# Nanobody design against a DUF2190 domain-containing protein from Pseudomonadota

Target sequence: MAGTAGFAGALANGVIHVYSGPQPVNADAAPTGTLLGIITKDAGAFTPGSATNGLTFAAAANGGVTKSADVWKFVGLAAGTAGWFRHVGNAVDDGSVSATLPRLDGAIAAGAGDLRMSSVAITVGVPVTVDVYSFAIPAQ

Starting nanobody, numbered sequentially rather than by an antibody scheme: QVQLVESGGGLVQPRGSLRLSCAASGFGSRIKFMSWYRQAPGKEREMVSTIDYDGNTANYSDSVKGRFTISRDNAKNTVYLHMNSLKPEDTAVYYCNAVKFSINPWGQGTQVTVSS

Computed backbone of the complex, before any changes:
């Protein structure tokens, strides 16, 4: 569907922010908790407006989207237990309240959820990789 | 355009000292984290130290604790790495990183060589 591919396209070449604590009430809200890391391709440099090291998807199928074969990785910026994530697109998103920016929030738990990482216990300077990322594409 | 420029690298004897600087431009204010990483030949890049905007929360890898000190000058958007008691194992290219929201660029690096 155009709307389904459009939502995945809105997040394409973006990044995922990892936070401690509980997820906010919805993706329009400002983030809660402590920023623990930012997932990019190979933990590489990222600047909004450039596709370099932005996160890409495998081809969409059956209403679902999964991470591409790229290594999705971050290096811990602060210590804590990962509790939730916000996937943002390639455009600037400063985290403030917004009803219009493309965002996908989800809970993080060990061995469960849409985003599964090599560890939920985050240590400063220690790399973490994403094992699995998938989600159903929302209806328009 | 955002940019990070490292300086201060060079050749130093073991147990010597060196001060690295990294100037950030194009970010405006409130860069959330500024960090130093290093990469020795044949090894993966590793974090050396990171410091948050307030300058009150500095973190160090175990290999540099007690020898290196990170600091930042928010008025100049500049981060420093004061390196003391240098060892040959500290030889690497040192890279600056800054994080503000999704903005997460890296500098081109400055070479530090510690030779006995």
């Amino acid at each position: 569907m155009a709307g389904t591919a459009g939502f995945a396209g809105a997040l394409a070449n973006g990044v995922i922010h990892v936070y401690s604590g509980p997820q906010p009430v919805n993706a329009d809200a400002a983030p809660t908790g402590t920023l623990l890391g930012i997932i990019t391709k190979d933990a590489g440099a990222f600047t909004p407006g450039s596709a370099t090291n932005g996160l890409t998807f495998a081809a969409a199928a059956n209403g679902g989207v999964t991470k591409s074969a790229d290594v999705w990785k971050f290096v811990g910026l602060a210590a804590g237990t990962a509790g939730w994530f916000r996937h943002v697109g390639n455009a600037v998103d400063d985290g403030s309240v917004s009803a219009t920016l493309p965002r996908l929030d989800g809970a993080i738990a060990a061995g469960a959820g849409d985003l599964r990482m090599s560890s939920v216990a985050i240590t400063v300077g220690v790399p973490v990789t994403v094992d699995v990322y998938s989600f159903a594409i929302p209806a328009q | 355009q955002v940019q990070l420029v490292e300086s201060g690298g060079g050749l130093v004897q073991p147990r010597g000292s060196l001060r690295l600087s990294c100037a950030a431009s194009g970010f405006g204010s409130r860069i959330k984290f500024m960090s130093w990483y290093r990469q020795a030949p044949g090894k993966e890049r590793e974090m050396v130290s990171t410091i948050d905007y307030d300058g009150n929360t500095a973190n160090y890898s175990d290999s540099v604790k007690g020898r290196f000190t990170i600091s930042r000058d928010n008025a100049k958007n500049t981060v420093y790495l004061h390196m003391n008691s240098l060892k040959p194992e500290d030889t690497a290219v040192y890279y600056c990183n800054a994080v503000k929201f999704s903005i997460n660029p890296w500098g081109q690096g400055t070479q530090v060589t510690v030779s006995s």

Nothing here has been measured: every structure and every effect on binding is a prediction.

## CDR3 near the target's His17 and Asp94

The first variant puts aspartate in place of the nanobody's Phe101, a CDR3 residue whose ring rests against the target's Asp94. The edit is predicted to be favorable for binding, and Asp101 enters the baseline, the best design so far and the one on which each new variant is built. Asp101 also lies against Asp94, while the nanobody's framework residue Met47 loses touch with the target's Val124. A greasy ring may be a poor match for this polar loop, but two neighboring carboxylates would ordinarily repel, so the contacts do not really explain the gain.

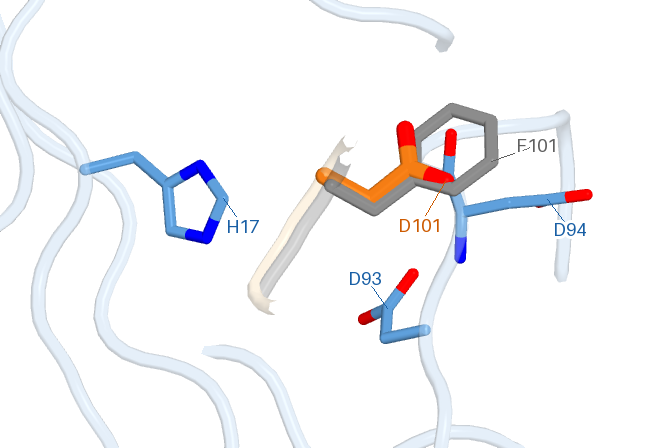
Aspartate (orange) in place of the nanobody's Phe101 (gray), with the target's His17, Asp93 and Asp94 in blue. Only one of the repeated predictions is pictured each time, with dashes for its possible hydrogen bonds; the discussion ignores those that don't recur across predictions.

Next comes valine in place of the nanobody's Ser102, which hydrogen-bonds to the target's His17 and touches its Phe46. The predicted affinity of this variant trails that of the baseline by a wide margin, and serine stays. The complex cannot be modelled with confidence, so there are no new contacts to read. Valine has no hydroxyl to offer His17, and its branched side chain may sit badly where a small polar group fits.

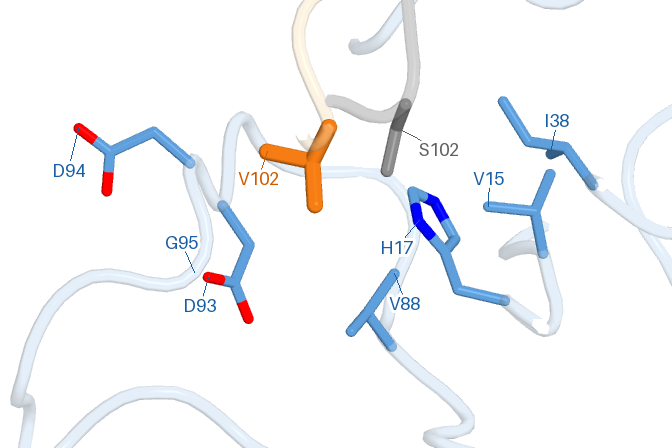
Valine in place of the nanobody's Ser102, with target residues including His17, Val88 and Asp93.

Glutamate in place of Asp101 lengthens the nanobody side chain that meets the target's Asp94, without changing its charge. This variant is expected to be a much weaker binder than the baseline, which retains Asp101. Glu101 still touches Asp94, so the contacts alone do not account for the drop. One possibility is that the extra methylene brings the negative charge closer to the target's acidic loop.

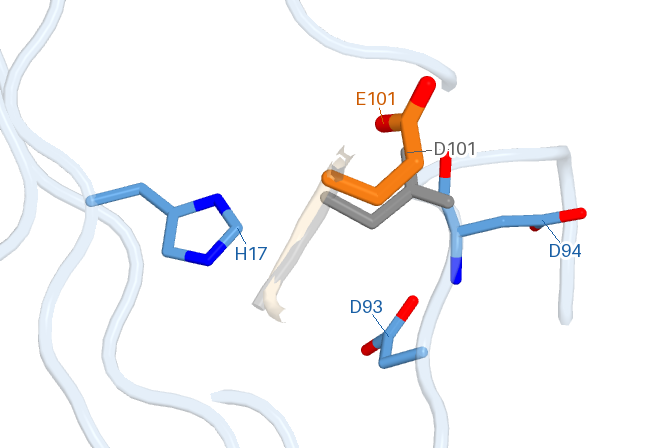
Glutamate in place of the nanobody's Asp101, near the target's His17, Asp93 and Asp94.

## CDR2 near the target's Leu77 and Val124

Tyrosine in place of Thr50 alters a CDR2 residue that only grazes the target's Leu77 and Val124. Computed affinity falls steeply relative to the baseline, and the edit is dropped. No reliable binding geometry emerges. The likely reason is that the gap beside these hydrophobic residues accommodates threonine but not a large aromatic ring: a light contact need not mean there is room to fill.

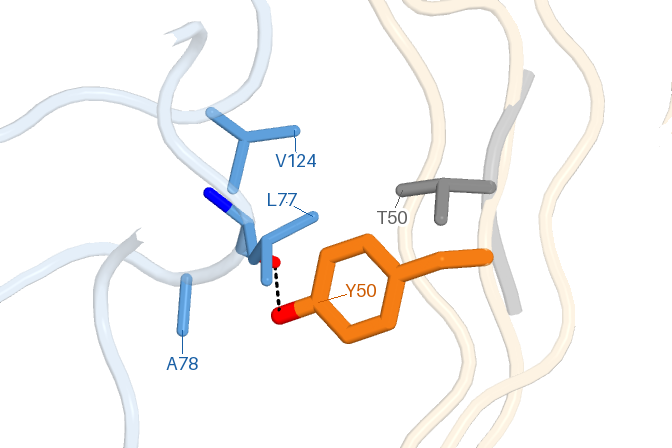
Tyrosine in place of the nanobody's Thr50, with the target's Leu77, Ala78 and Val124.

## CDR3 between the target's His17 and its Ala91–Asp94 loop

With tyrosine in place of Ser102, a hydroxyl on a long aromatic side chain replaces the one that bonds to the target's His17, beside Phe46. Modelled binding suffers badly, and the baseline keeps serine. Tyr102 lies against the target's His17, Val88, Asp93, Asp94 and Gly95 and hydrogen-bonds to its Tyr19, while the nanobody's Asn104 picks up a contact with the target's Ile38. The serine's bond to His17 is gone, however. The ring probably crowds the site and shields polar groups without satisfying them, so that a broader footprint brings no benefit.

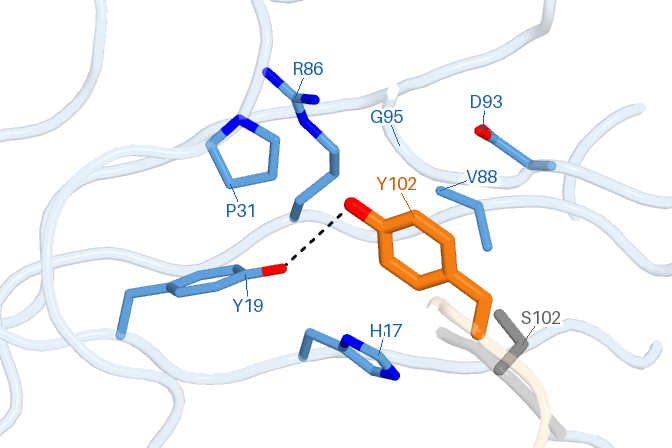
Tyrosine in place of the nanobody's Ser102, with target residues including His17, Tyr19, Val88 and Asp93.

Asparagine in place of Ser102 offers a small amide where the serine meets the target's His17 and Phe46. The predictions suggest that this edit is favorable to binding, and Asn102 joins Asp101 in the baseline. The new side chain touches the target's Val88, Val92 and Asp93 and hydrogen-bonds to the backbone of Ala91 and Asp93. His17 finds a new partner, through a backbone hydrogen bond from the nanobody's Asp101. An amide can both donate and accept hydrogen bonds, and this one seems to have the right reach for the exposed backbone of the target loop.

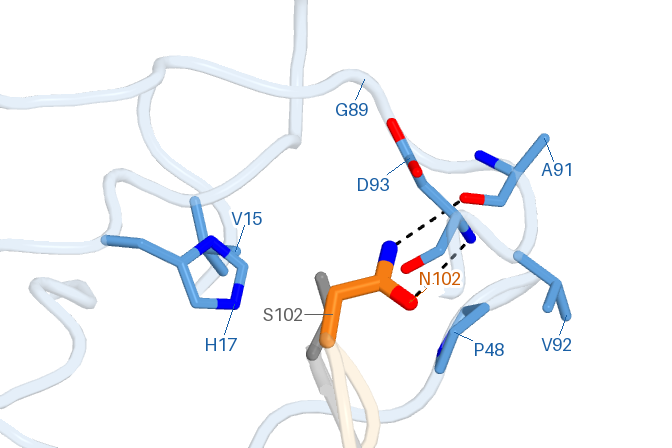
Asparagine in place of the nanobody's Ser102, with target residues including His17, Ala91, Val92 and Asp93.

Phenylalanine in place of Asn102 puts a nonpolar ring at the position that now bonds to the backbone of the target's Ala91 and Asp93. The predicted effect on binding is strongly unfavorable, so Asn102 remains. The nanobody can no longer be placed on the target with confidence. Phenylalanine cannot make those hydrogen bonds and, like tyrosine, is probably too bulky here.

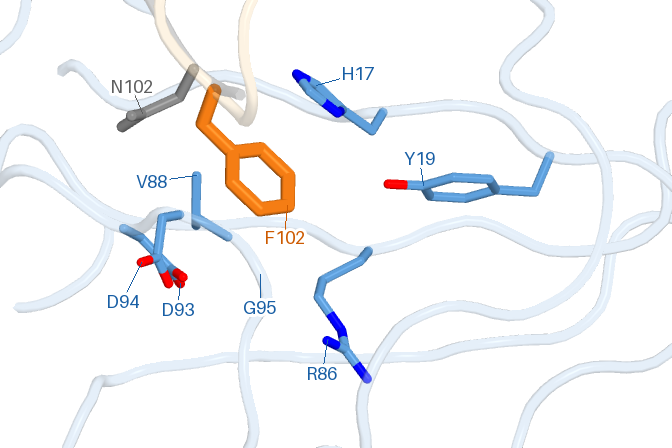
Phenylalanine in place of the nanobody's Asn102, with target residues including His17, Tyr19, Val88 and Asp93.

The following variant has histidine in place of Asp101, which touches the target's Asp94 and makes the backbone hydrogen bond to His17. Its computed affinity roughly equals that of the baseline, and Asp101 is kept. His101 preserves both interactions and adds a hydrogen bond to the backbone of Asp94, with no evident net gain. Negative charge therefore appears unnecessary at this position. Aspartate and histidine both hold polar atoms close to the main chain, which may be what separates them from phenylalanine and glutamate.

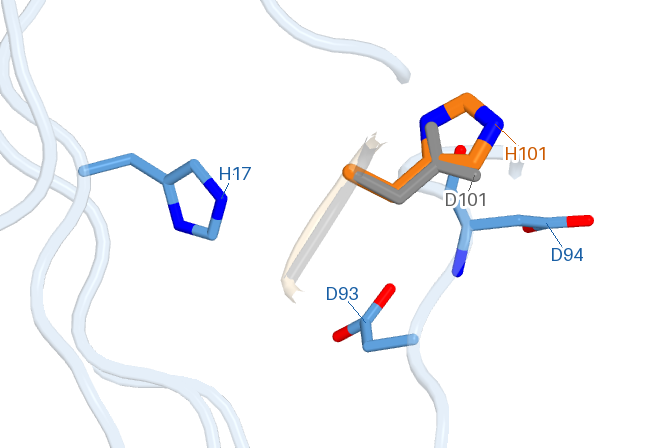
Histidine in place of the nanobody's Asp101, near the target's His17, Asp93 and Asp94.

Arginine in place of Asn102 introduces a long, positively charged side chain where the amide meets the target's Val88, Val92 and Asp93 and bonds to the loop backbone. The variant is predicted to be a far weaker binder than the baseline and is set aside. It yields no trustworthy model of the complex. Although Asp93 and Asp94 might look like salt-bridge partners, arginine is probably too long for the space and poorly shaped to reproduce asparagine's hydrogen bonds.

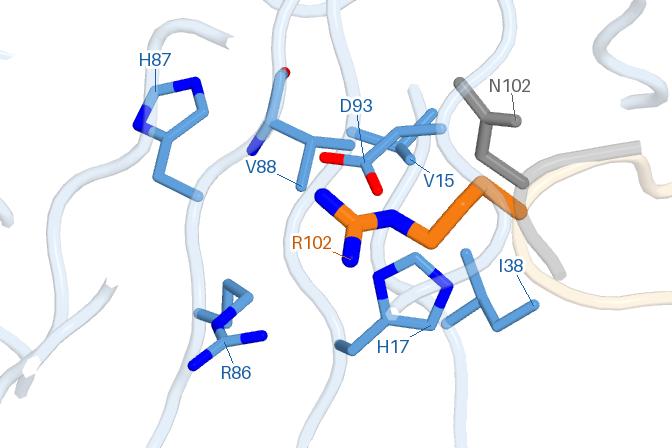
Arginine in place of the nanobody's Asn102, laid onto the earlier design's pose, with target residues including His17, Arg86, Val88 and Asp93.

## CDR1 and CDR2 against the target's Leu77 and Val124

Leucine in place of Phe33 changes the CDR1 residue that lies against the target's Leu77. Expected affinity falls sharply relative to the baseline, and Phe33 stays. The position of the nanobody on the target becomes uncertain. Since leucine is also hydrophobic, greasiness alone seems insufficient. The broad, flat ring may be needed to cover Leu77 or to support the neighboring nanobody loops.

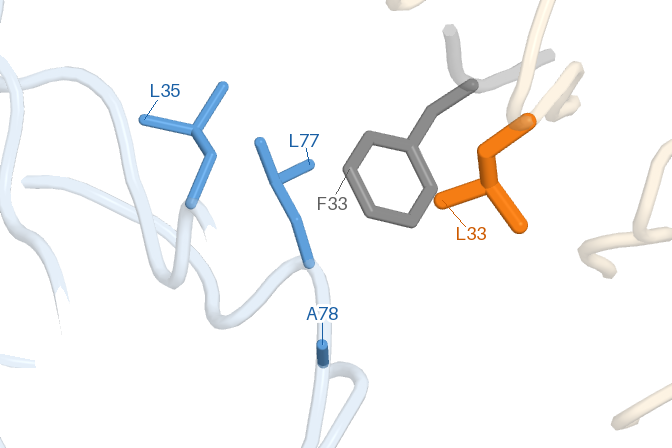
Leucine in place of the nanobody's Phe33, with the target's Leu35, Leu77 and Ala78.

Aspartate in place of Asn59 adds a negative charge to a CDR2 residue in contact with the target's Val124. Predicted binding is essentially unaffected, and the baseline keeps Asn59. Asp59 touches Val124 just as the asparagine does. The two side chains have nearly the same shape, which suggests that this contact is indifferent to the charge, perhaps because the polar tip remains in water.

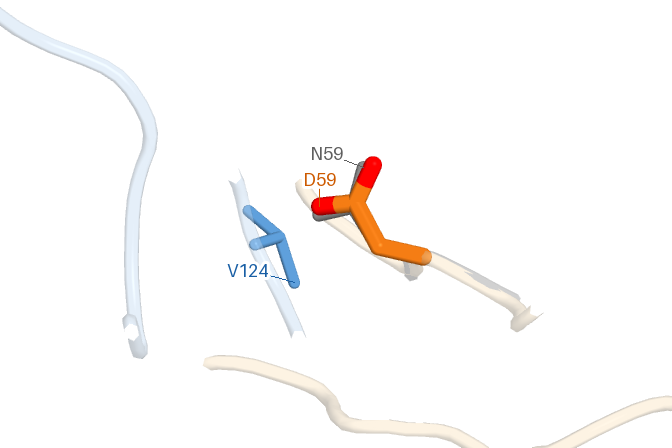
Aspartate in place of the nanobody's Asn59, beside the target's Val124.

## CDR3 at the backbone of the target's Ala91 and Asp93

The same exchange in CDR3, aspartate in place of Asn102, involves the amide that hydrogen-bonds to the backbone of the target's Ala91 and Asp93. Here the edit appears in the predictions to be highly unfavorable to binding, and it is not carried forward. No dependable bound arrangement is found. Aspartate matches asparagine in size, so crowding is an unlikely cause. More plausibly, it cannot donate a hydrogen bond to a backbone carbonyl, and it brings a negative charge close to the target's Asp93 and Asp94.

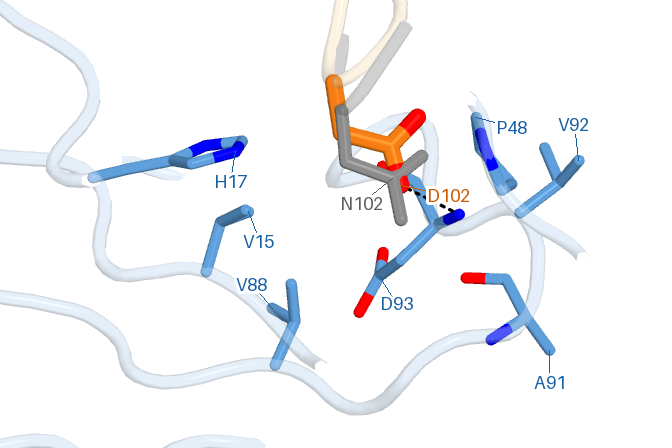
Aspartate in place of the nanobody's Asn102, with target residues including His17, Ala91, Val92 and Asp93.

## Contacts with the target's Phe46, Ile38 and Leu77

Isoleucine in place of Asn104 changes a CDR3 residue whose backbone hydrogen-bonds to the backbone of the target's Phe46. The computed effect on binding is favorable, and Ile104 enters the baseline alongside Asp101 and Asn102. The backbone bond survives, and the new side chain nestles against the target's Ile38, although the nanobody's Asn102 loses its packing contact with Asp93. Because the bond to Phe46 uses only the main chain, the side chain is free to do other work. The gain probably comes from covering a hydrophobic strand residue with a compact aliphatic group.

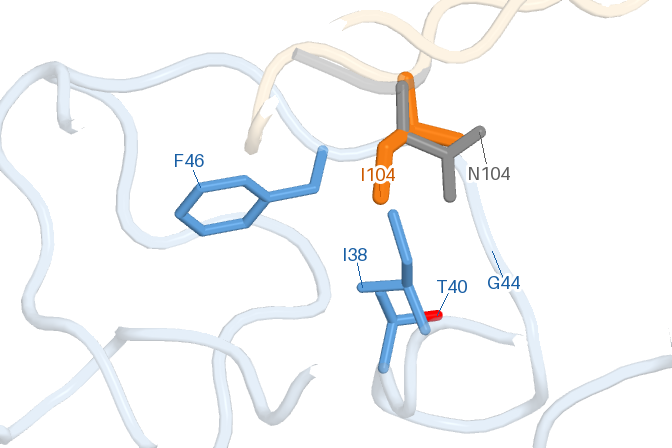
Isoleucine in place of the nanobody's Asn104, with the target's Ile38, Thr40, Gly44 and Phe46.

Proline in place of Phe33 puts a small, rigid ring where the nanobody's aromatic side chain meets the target's Leu77. The predicted affinity trails far behind that of the baseline, which keeps Phe33. The model gives no confident placement of the nanobody. Like leucine, proline lacks the broad face that seems to suit Leu77, and it may also distort the backbone at the end of CDR1.

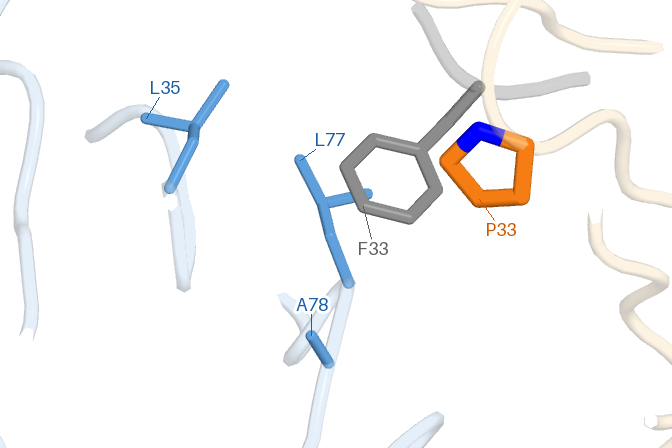
Proline in place of the nanobody's Phe33, with the target's Leu35, Leu77 and Ala78.

Phenylalanine in place of Ile104 enlarges the nanobody residue that touches the target's Ile38 and pairs with the backbone of Phe46. This variant is modelled as a weaker binder than the baseline, so Ile104 stays. The backbone bond persists and the nanobody's Asn102 regains its contact with the target's Asp93, but the ring lies against Thr40 and Gly44 instead of Ile38. It seems to trade a good hydrophobic partner for poorer ones, which supports the idea that the Ile38 contact is what makes isoleucine useful.

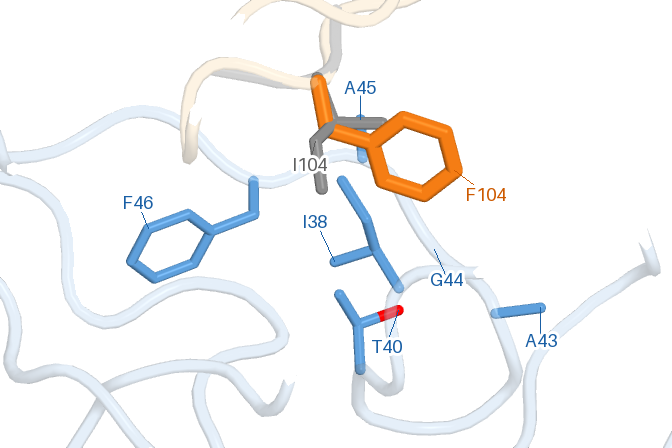
Phenylalanine in place of the nanobody's Ile104, with target residues including Ile38, Thr40, Gly44 and Phe46.

## The resulting interface

The best design overall has aspartate in place of Phe101, asparagine in place of Ser102 and isoleucine in place of Asn104. It is predicted to bind far better than the starting nanobody, and its interface is modelled with confidence.

Its sequence is: QVQLVESGGGLVQPRGSLRLSCAASGFGSRIKFMSWYRQAPGKEREMVSTIDYDGNTANYSDSVKGRFTISRDNAKNTVYLHMNSLKPEDTAVYYCNAVKDNIIPWGQGTQVTVSS

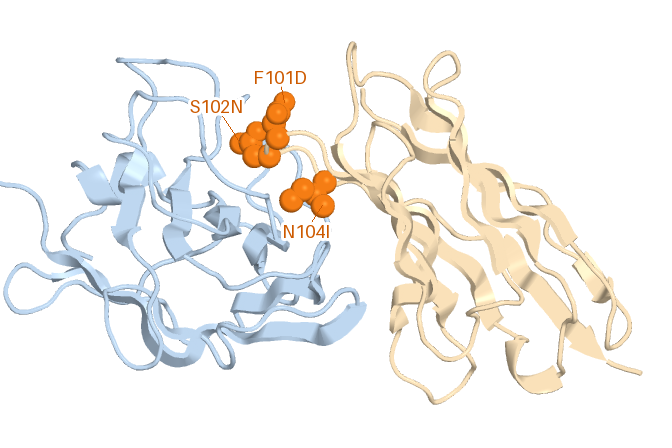
The whole final complex, with the target in pale blue, the nanobody in pale orange and the side chains that differ from the start as orange spheres.

The predictions favor a binder that combines closely fitted polar contacts from CDR3 with hydrophobic contacts of the right shape. At nanobody position 102 they call for a small, uncharged hydrogen-bonding side chain, preferably asparagine, which reaches the backbone of the target's Ala91 and Asp93 and sits against Phe46 and Val88. Valine, aromatic rings, arginine and aspartate all fare much worse there. Position 101, beside the target's Asp94 and His17, suits aspartate or histidine, with phenylalanine less favored and glutamate best avoided. Position 104 pairs with the backbone of Phe46 and favors isoleucine, which reaches Ile38, over asparagine or phenylalanine.

Against the target's Leu77, the predictions favor keeping the nanobody's Phe33 rather than leucine or proline, and keeping Thr50 rather than a bulky tyrosine. Position 59 accepts either asparagine or aspartate beside the target's Val124. The remaining modelled contacts come from nanobody residues that are never varied, so their preferences are untested: Tyr37 and Met47 meet the target's Val75, Met47 also meets Gly125, Val99 meets Ile38 and Leu77, Ile103 meets Pro48, and Trp106 meets Ala45.